# Designing a minibinder against a cupin domain protein

The target was a cupin domain-containing protein from the Haloferacaceae, a family of salt-loving archaea. Its binding site consisted mostly of loops, with a few strand and helix residues.

Target sequence: MVEHLAYTEVPDNSDVDGFEQHVLLYNYNMMLTHNVIAADAESPYHSHPHEQIGYVVSGEGTQIVDGEEYDLTPGTCYRLESGERHSMRADRDVPLEVIDIFHPVREDYLPE

Starting minibinder, 78 residues: EKLNLSPEKREAVVDTALYRFVYPNALDDEEKRASFARYLKRVMGFPEEYIERFLSLIKEKGPKTYDDFEALLSEVLR

The predicted pose of the binder on its target:
């Protein structure tokens, strides 16, 4: 079954200031999200058991993984193993826009 | 009522169980069980009775491999 969706059709799944999250498509194995971190903002520093691969669509910033910092620019890809603590901080002047893919599906993002 | 799963769904359930209970992660045992229960309910649509039985068998038998989990899932689905 073919499915198409634009993030502009999806409500913000986040209640954190400076952080937008759109839960896009998922199947039984993986989930795709689109996220925007406002200029000069930082996403929550957290971990989860789900593996994650991501891609920087636009903007610049810094990823923090287990206390280490890594530069993010458009086209940067990253992989997070299960349980790694991480966050992203957008540069002072520009929002940071990424897509993230999770395996297994982020069940915690889905309604009852 | 009998729960029936396609081969694709069975594989996804077993794979997810390995990620929760076998592969290293930061969750304690109660968090692992809660996370997996949410997956079974929200992604796979398992009735509560099946979730409870599967988690009970996992706790009792201590499965470690794909084949271990697949066998327990098959038992739950009989």
């Amino acid at each position: 079954m073919v499915e198409h969706l634009a993030y502009t059709e999806v409500p913000d799944n986040s209640d954190v200031d400076g952080f937008e999250q759109h839960v896009l498509l998922y199947n039984y194995n993986m989930m795709l999200t689109h996220n925007v971190i406002a200029a000069d903002a930082e996403s929550p520093y957290h971990s989860h058991p789900h593996e994650q691969i991501g891609y920087v669509v636009s903007g610049e910033g810094t990823q923090i993984v287990d206390g280490e910092e890594y530069d993010l620019t458009p086209g940067t890809c990253y992989r997070l193993e299960s349980g790694e603590r991480h966050s992203m901080r957008a540069d002072r002047d520009v929002p940071l826009e990424v897509i993230d893919i999770f395996h297994p599906v982020r069940e915690d993002y889905l309604p009852e | 009522e009998k729960l029936n799963l396609s081969p694709e769904k069975r594989e996804a359930v077993v794979d997810t169980a390995l990620y929760r209970f076998v592969y290293p992660n930061a969750l304690d045992d109660e968090e692992k069980r809660a996370s997996f229960a949410r997956y079974l309910k929200r992604v796979m649509g398992f009735p509560e009775e099946y979730i409870e039985r599967f988690l009970s068998l996992i706790k009792e038998k201590g499965p470690k491999t794909y084949d271990d989990f697949e066998a327990l899932l098959s038992e739950v689905l009989r």

The binder initially faced the site with two helices and the loop between them, reaching target residues that included Tyr28, Pro49, Pro104, Glu107 and Glu112. All structures and binding effects here were computed rather than measured. Each design mutated the best binder so far, called the working design, and was compared with it.

1. The p.Glu8Lys + p.Val43Ala variant was predicted to be a weaker binder than the starting design. Binder Glu8 and Val43 had both rested against target Tyr28, with Val43 also touching target Val105. Alanine may have left a gap there, but the variant could not be placed reliably, and the charge reversal could also have mattered.

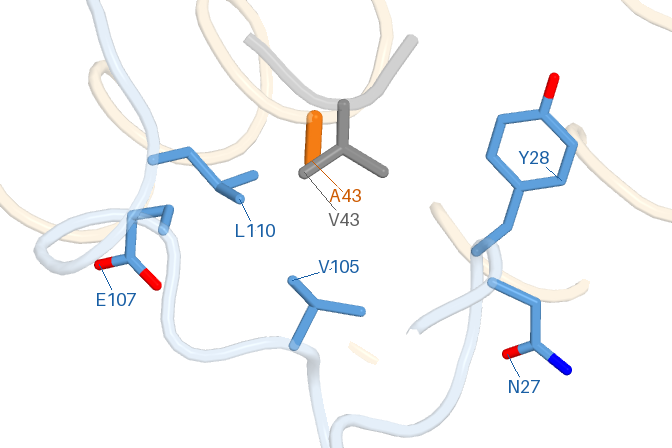
The p.Val43Ala mutation near target Tyr28 and Val105, with the old side chain gray, the new one orange and target residues blue. Dashes in these pictures mark polar contacts in a single prediction; the discussion ignores those that don't recur across predictions.

2. The sequence containing p.Thr16Arg + p.Val43Ile was predicted to bind more loosely. Binder Thr16 had lain against target Pro104, and Val43 against target Tyr28 and Val105. Either larger replacement might have crowded the interface, though no dependable arrangement emerged to confirm it.

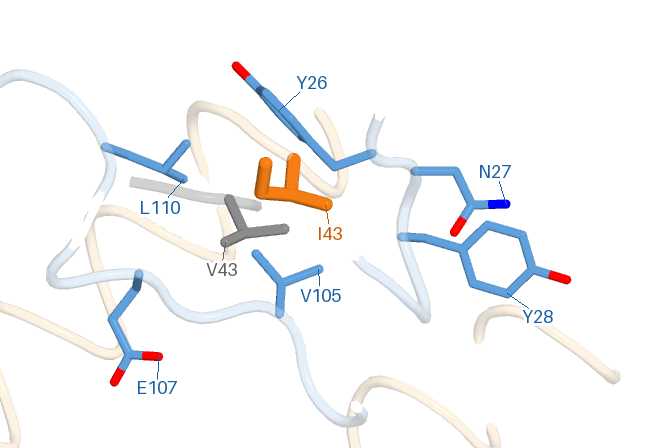
The p.Val43Ile mutation beside target Tyr28 and Val105.

3. Following p.Arg20Phe, predicted binding was greatly enhanced, and this became the working design. Binder Arg20 had formed a hydrogen bond with target His50 and a salt bridge with target Glu107. Phenylalanine instead settled against target Pro49 and Pro104. Aromatic rings fit well against proline, which probably outweighed the lost polar contacts. Nearby, binder Tyr19 traded its hydrogen bond to the target Glu51 side chain for bonds to the backbone of target Pro49 and Glu51. Binder Asp15 and Asn25 let go of target His103 and Pro49, respectively.

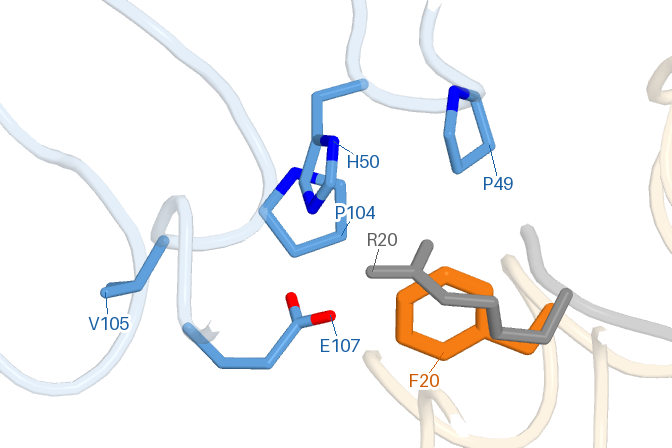
The p.Arg20Phe mutation among target Pro49, His50, Pro104 and Glu107.

4. With p.Lys9Gln present, the binder's hold was expected to stay about the same. Glutamine kept lysine's contact with target Tyr28 and added a hydrogen bond, which perhaps did little more than replace one to water. The working design retained Lys9.

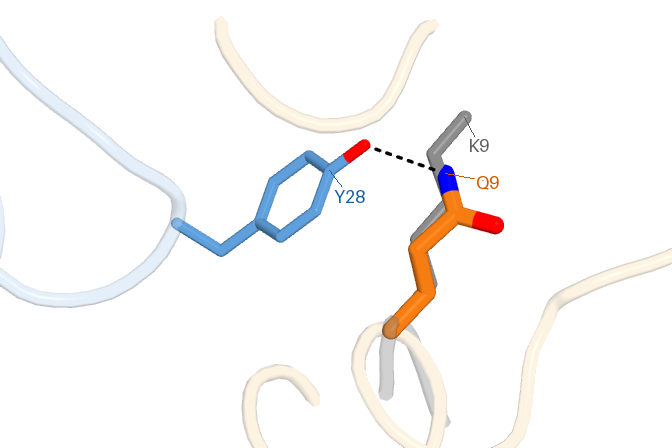
The p.Lys9Gln mutation next to target Tyr28.

5. The p.Phe20Leu + p.Arg38Gln variant was modelled as a far weaker binder than the working design. It had no trustworthy placement on the target. Both the ring that met target Pro49 and Pro104 and the charge that paired with target Glu107 were gone, and either loss could have been responsible.

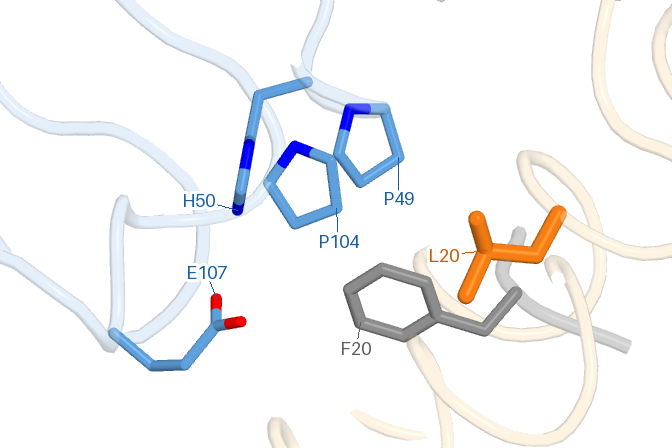
The p.Phe20Leu mutation near target Pro49 and Pro104.

6. The sequence containing p.Tyr39Arg + p.Arg42Gln was predicted to bind much more loosely. Binder Tyr39 had hydrogen-bonded to the backbone of target Tyr28. Binder Arg42 had bonded to the backbone of target Glu107 and Leu110 and formed a salt bridge with target Glu112. A shorter, neutral glutamine probably could not do all that, although the new contacts remained uncertain.

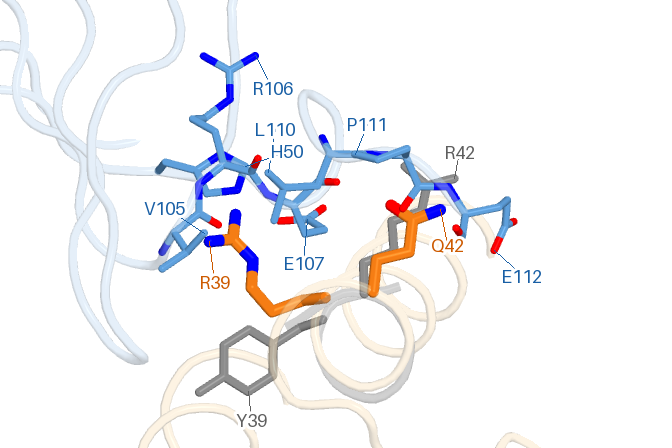
The p.Tyr39Arg + p.Arg42Gln variant overlaid on the earlier design's pose, near target Glu107, Leu110 and Glu112.

7. Following p.Asn25Asp + p.Lys41Asn + p.Arg42Asn, computed binding was sharply reduced. Binder Asn25 had only grazed target Ser82, but Lys41 and Arg42 had both formed salt bridges with target Glu112. No reliable complex emerged, plausibly because a more negative binder suited this acidic site poorly.

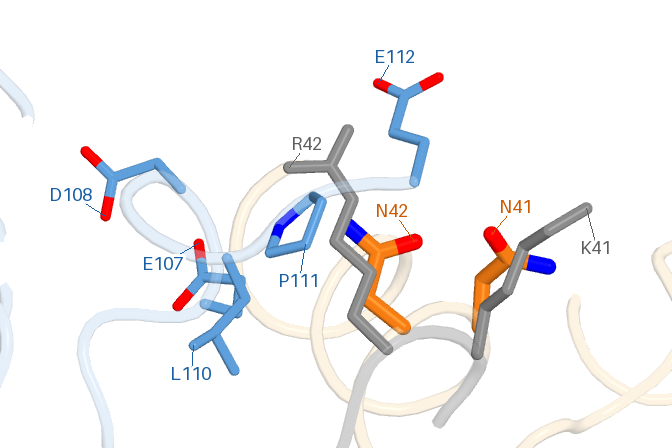
The p.Lys41Asn + p.Arg42Asn mutations beside target Glu107, Leu110 and Glu112.

8. With p.Ala12Phe + p.Asn25Glu present, the binder's hold was expected to loosen greatly. Binder Ala12 had sat against target Tyr28, whereas neither new residue kept a consistent target contact. Binder Glu31 now met target Pro49, suggesting that the binder had shifted, perhaps to accommodate the bulky ring.

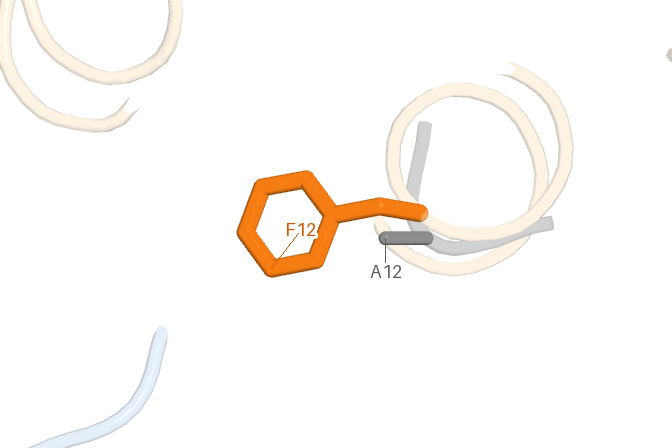
The p.Ala12Phe mutation, with the old binder overlaid on the new pose.

9. The p.Asp15Glu + p.Pro24Leu variant was predicted to be a stronger binder and became the working design. Binder Leu24 reached target Pro49, where Pro24 had made no lasting contact, while position 15 stayed unengaged. Binder Tyr19 lost its bond to the backbone of target Glu51. The added nonpolar contact was a likely source of the gain, but neither mutation was tested alone.

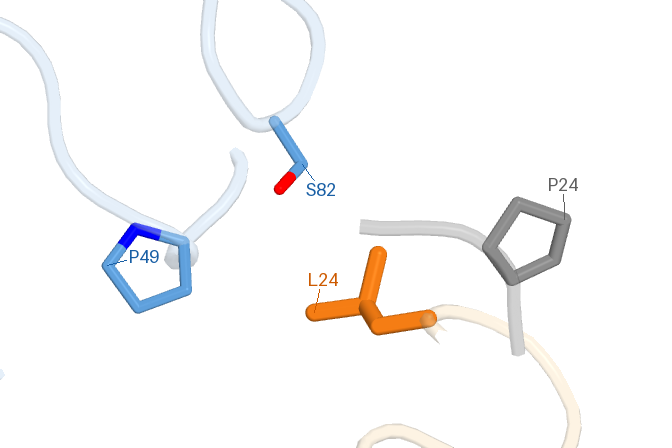
The p.Pro24Leu mutation near target Pro49 and Ser82.

10. The sequence containing p.Tyr19Thr bound more loosely in the prediction. Threonine still touched target Pro104 but lost tyrosine's contact with target His103 and its hydrogen bond to the backbone of target Pro49. It was apparently too short to span that surface.

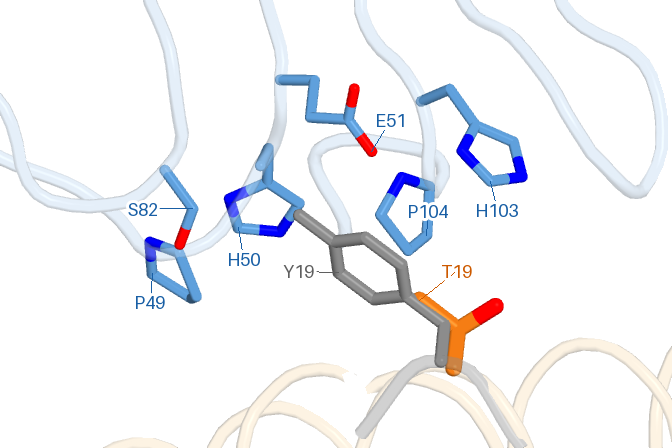
The p.Tyr19Thr mutation among target Pro49, His103 and Pro104.

11. Following p.Glu8Tyr + p.Phe20His + p.Tyr39Phe, predicted binding was greatly reduced. Binder Tyr8 stayed against target Tyr28 and gained a hydrogen bond to target Asn29. However, the more polar His20 left target Pro49 and only brushed Pro104, while binder Phe39 lacked the hydroxyl that had bonded to the backbone of target Tyr28. These losses seemingly outweighed the new bond.

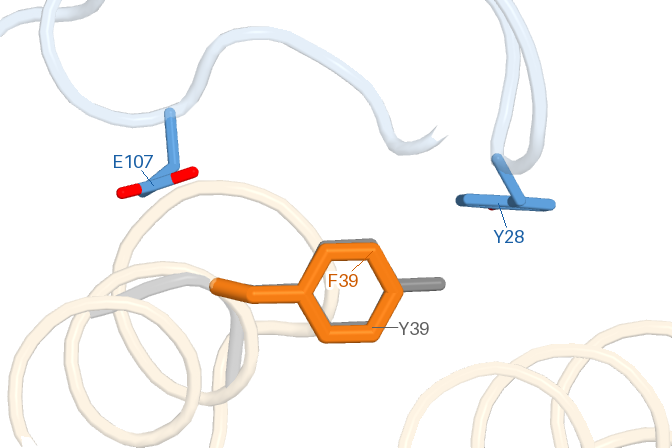
The p.Tyr39Phe mutation with target Tyr28 and Glu107.

12. With p.Tyr19Met + p.Phe20Tyr + p.Val43Phe present, the binder's hold was expected to loosen markedly. Its position on the target became uncertain. Methionine could not reproduce the hydrogen bond from binder Tyr19 to target Pro49, and Phe43 may have been too large beside target Tyr28 and Val105, but the individual effects could not be separated.

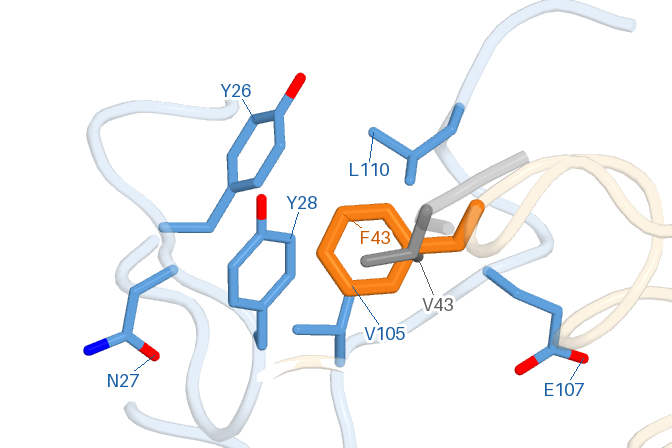
The p.Val43Phe mutation beside target Tyr28 and Val105.

13. The p.Arg42Asp + p.Val43Phe variant was computed to be a far weaker binder. No convincing bound structure resulted. Aspartate may have repelled target Glu112, which arginine had attracted, and phenylalanine again added bulk where valine had fitted.

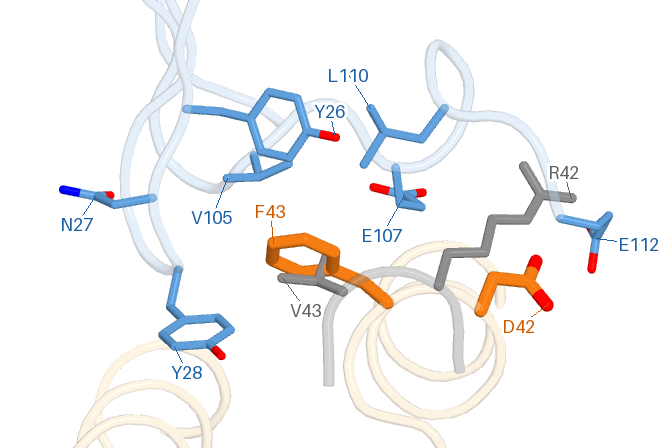
The p.Arg42Asp + p.Val43Phe mutations near target Tyr28, Val105, Glu107 and Glu112.

14. The sequence containing p.Ala12Leu + p.Lys41Gly was predicted to bind much more loosely. Leucine enlarged a small side chain facing target Tyr28, while glycine removed a salt bridge to target Glu112 and may have destabilized the binder's second helix. Without a credible placement, both explanations remained open.

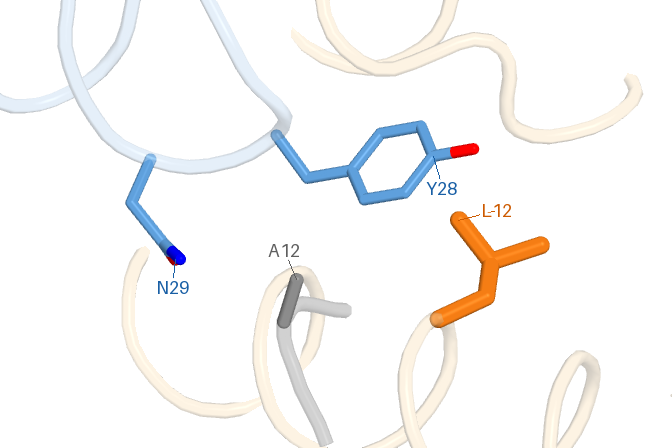
The p.Ala12Leu mutation near target Tyr28 and Asn29, with the variant overlaid on the earlier design's pose.

15. Following p.Arg42Gly, modelled binding was sharply reduced. Glycine kept none of arginine's contacts with target Glu107, Leu110, Pro111 and Glu112, and binder Tyr39 also lost touch with target Glu107. This single mutation isolated the importance of Arg42, though extra helix flexibility may have added to the cost.

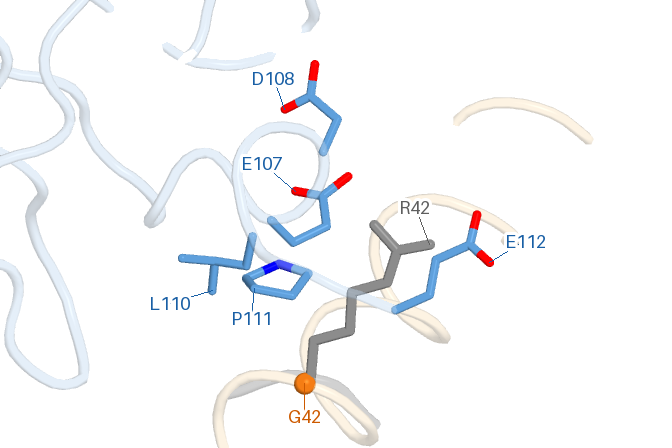
The p.Arg42Gly mutation beside target Glu107, Leu110, Pro111 and Glu112.

16. With p.Ser35Lys present, the binder's hold was expected to loosen greatly. Binder Ser35 had hydrogen-bonded to target Glu107. Lysine offered a complementary charge, yet the variant could not be positioned with confidence, perhaps because the long side chain lacked room.

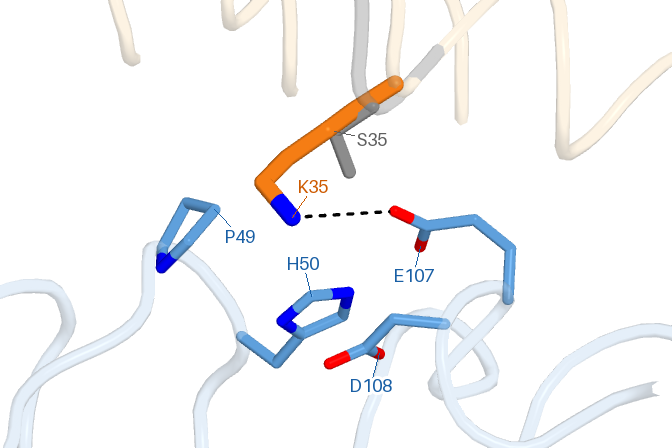
The p.Ser35Lys mutation near target His50, Glu107 and Asp108.

17. The p.Lys9Glu + p.Ser35Ala + p.Met44Gln variant was predicted to be a weaker binder. Binder Glu9 and Gln44 both maintained contact with target Tyr28, and Glu9 added a hydrogen bond to it. Binder Ala35 merely skimmed target Glu107, without serine's hydrogen bond. That loss, the added negative charge or the more polar residue 44 could each have contributed.

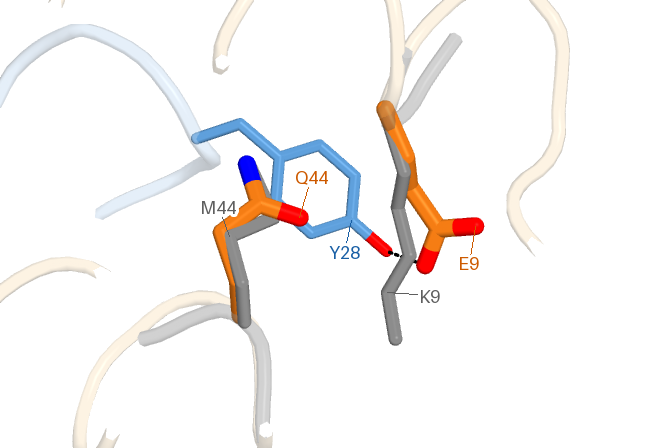
The p.Lys9Glu + p.Met44Gln mutations around target Tyr28.

18. The sequence containing p.Lys9Gln + p.Phe20Tyr + p.Gly62Lys was predicted to bind more tightly and became the working design. Binder Gln9 added a hydrogen bond to target Tyr28, Tyr20 preserved the ring contacts with target Pro49 and Pro104, and binder position 62 stayed out of steady contact. Since p.Lys9Gln alone had made little difference earlier, the contacts did not fully explain the gain.

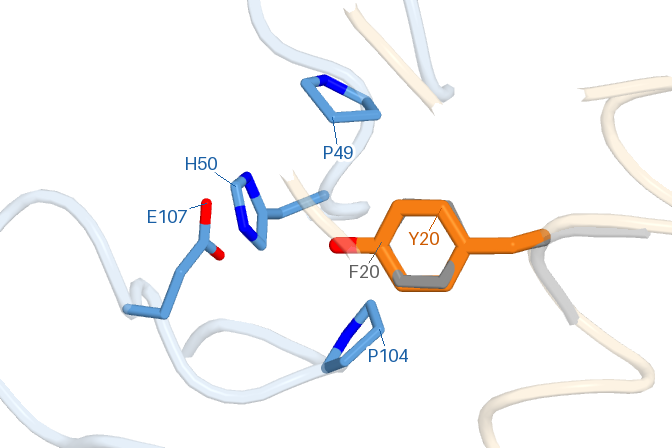
The p.Phe20Tyr mutation near target Pro49 and Pro104.

Design 18 was the best overall, with a confidently modelled interface and far better predicted binding than the start. It carried p.Lys9Gln + p.Asp15Glu + p.Arg20Tyr + p.Pro24Leu + p.Gly62Lys.

Final sequence: EKLNLSPEQREAVVETALYYFVYLNALDDEEKRASFARYLKRVMGFPEEYIERFLSLIKEKKPKTYDDFEALLSEVLR

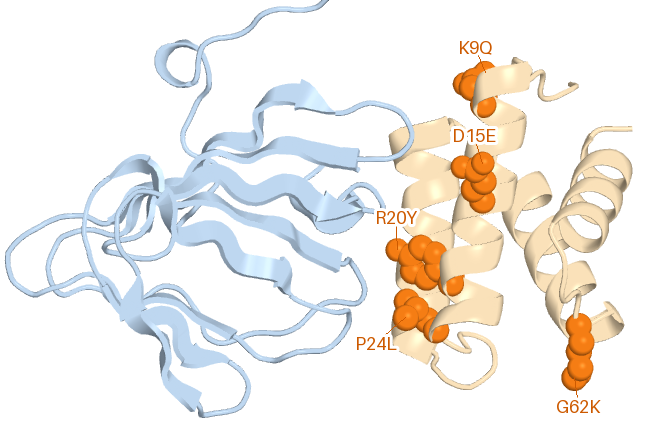
The final complex, with the target pale blue, the binder pale orange and side chains that differ from the start as orange spheres.

Around target Pro49 and Pro104, the predictions favored a largely aromatic binder surface: phenylalanine or tyrosine at position 20, tyrosine at 19 and probably leucine at 24. Along the target's acidic stretch from Glu107 to Glu112, they favored binder Arg42, able to reach both backbone and carboxylate, and a small hydrogen-bonding serine at 35. Support for binder Arg38, Tyr39 and Lys41 came only from combined mutations, as did the preference for compact Ala12 and Val43 against target Tyr28. On that evidence, the changes to avoid were removing the rings that covered the target's prolines, stripping positive charge from the binder's second helix, and putting bulky side chains at binder positions 35 and, less certainly, 12 and 43.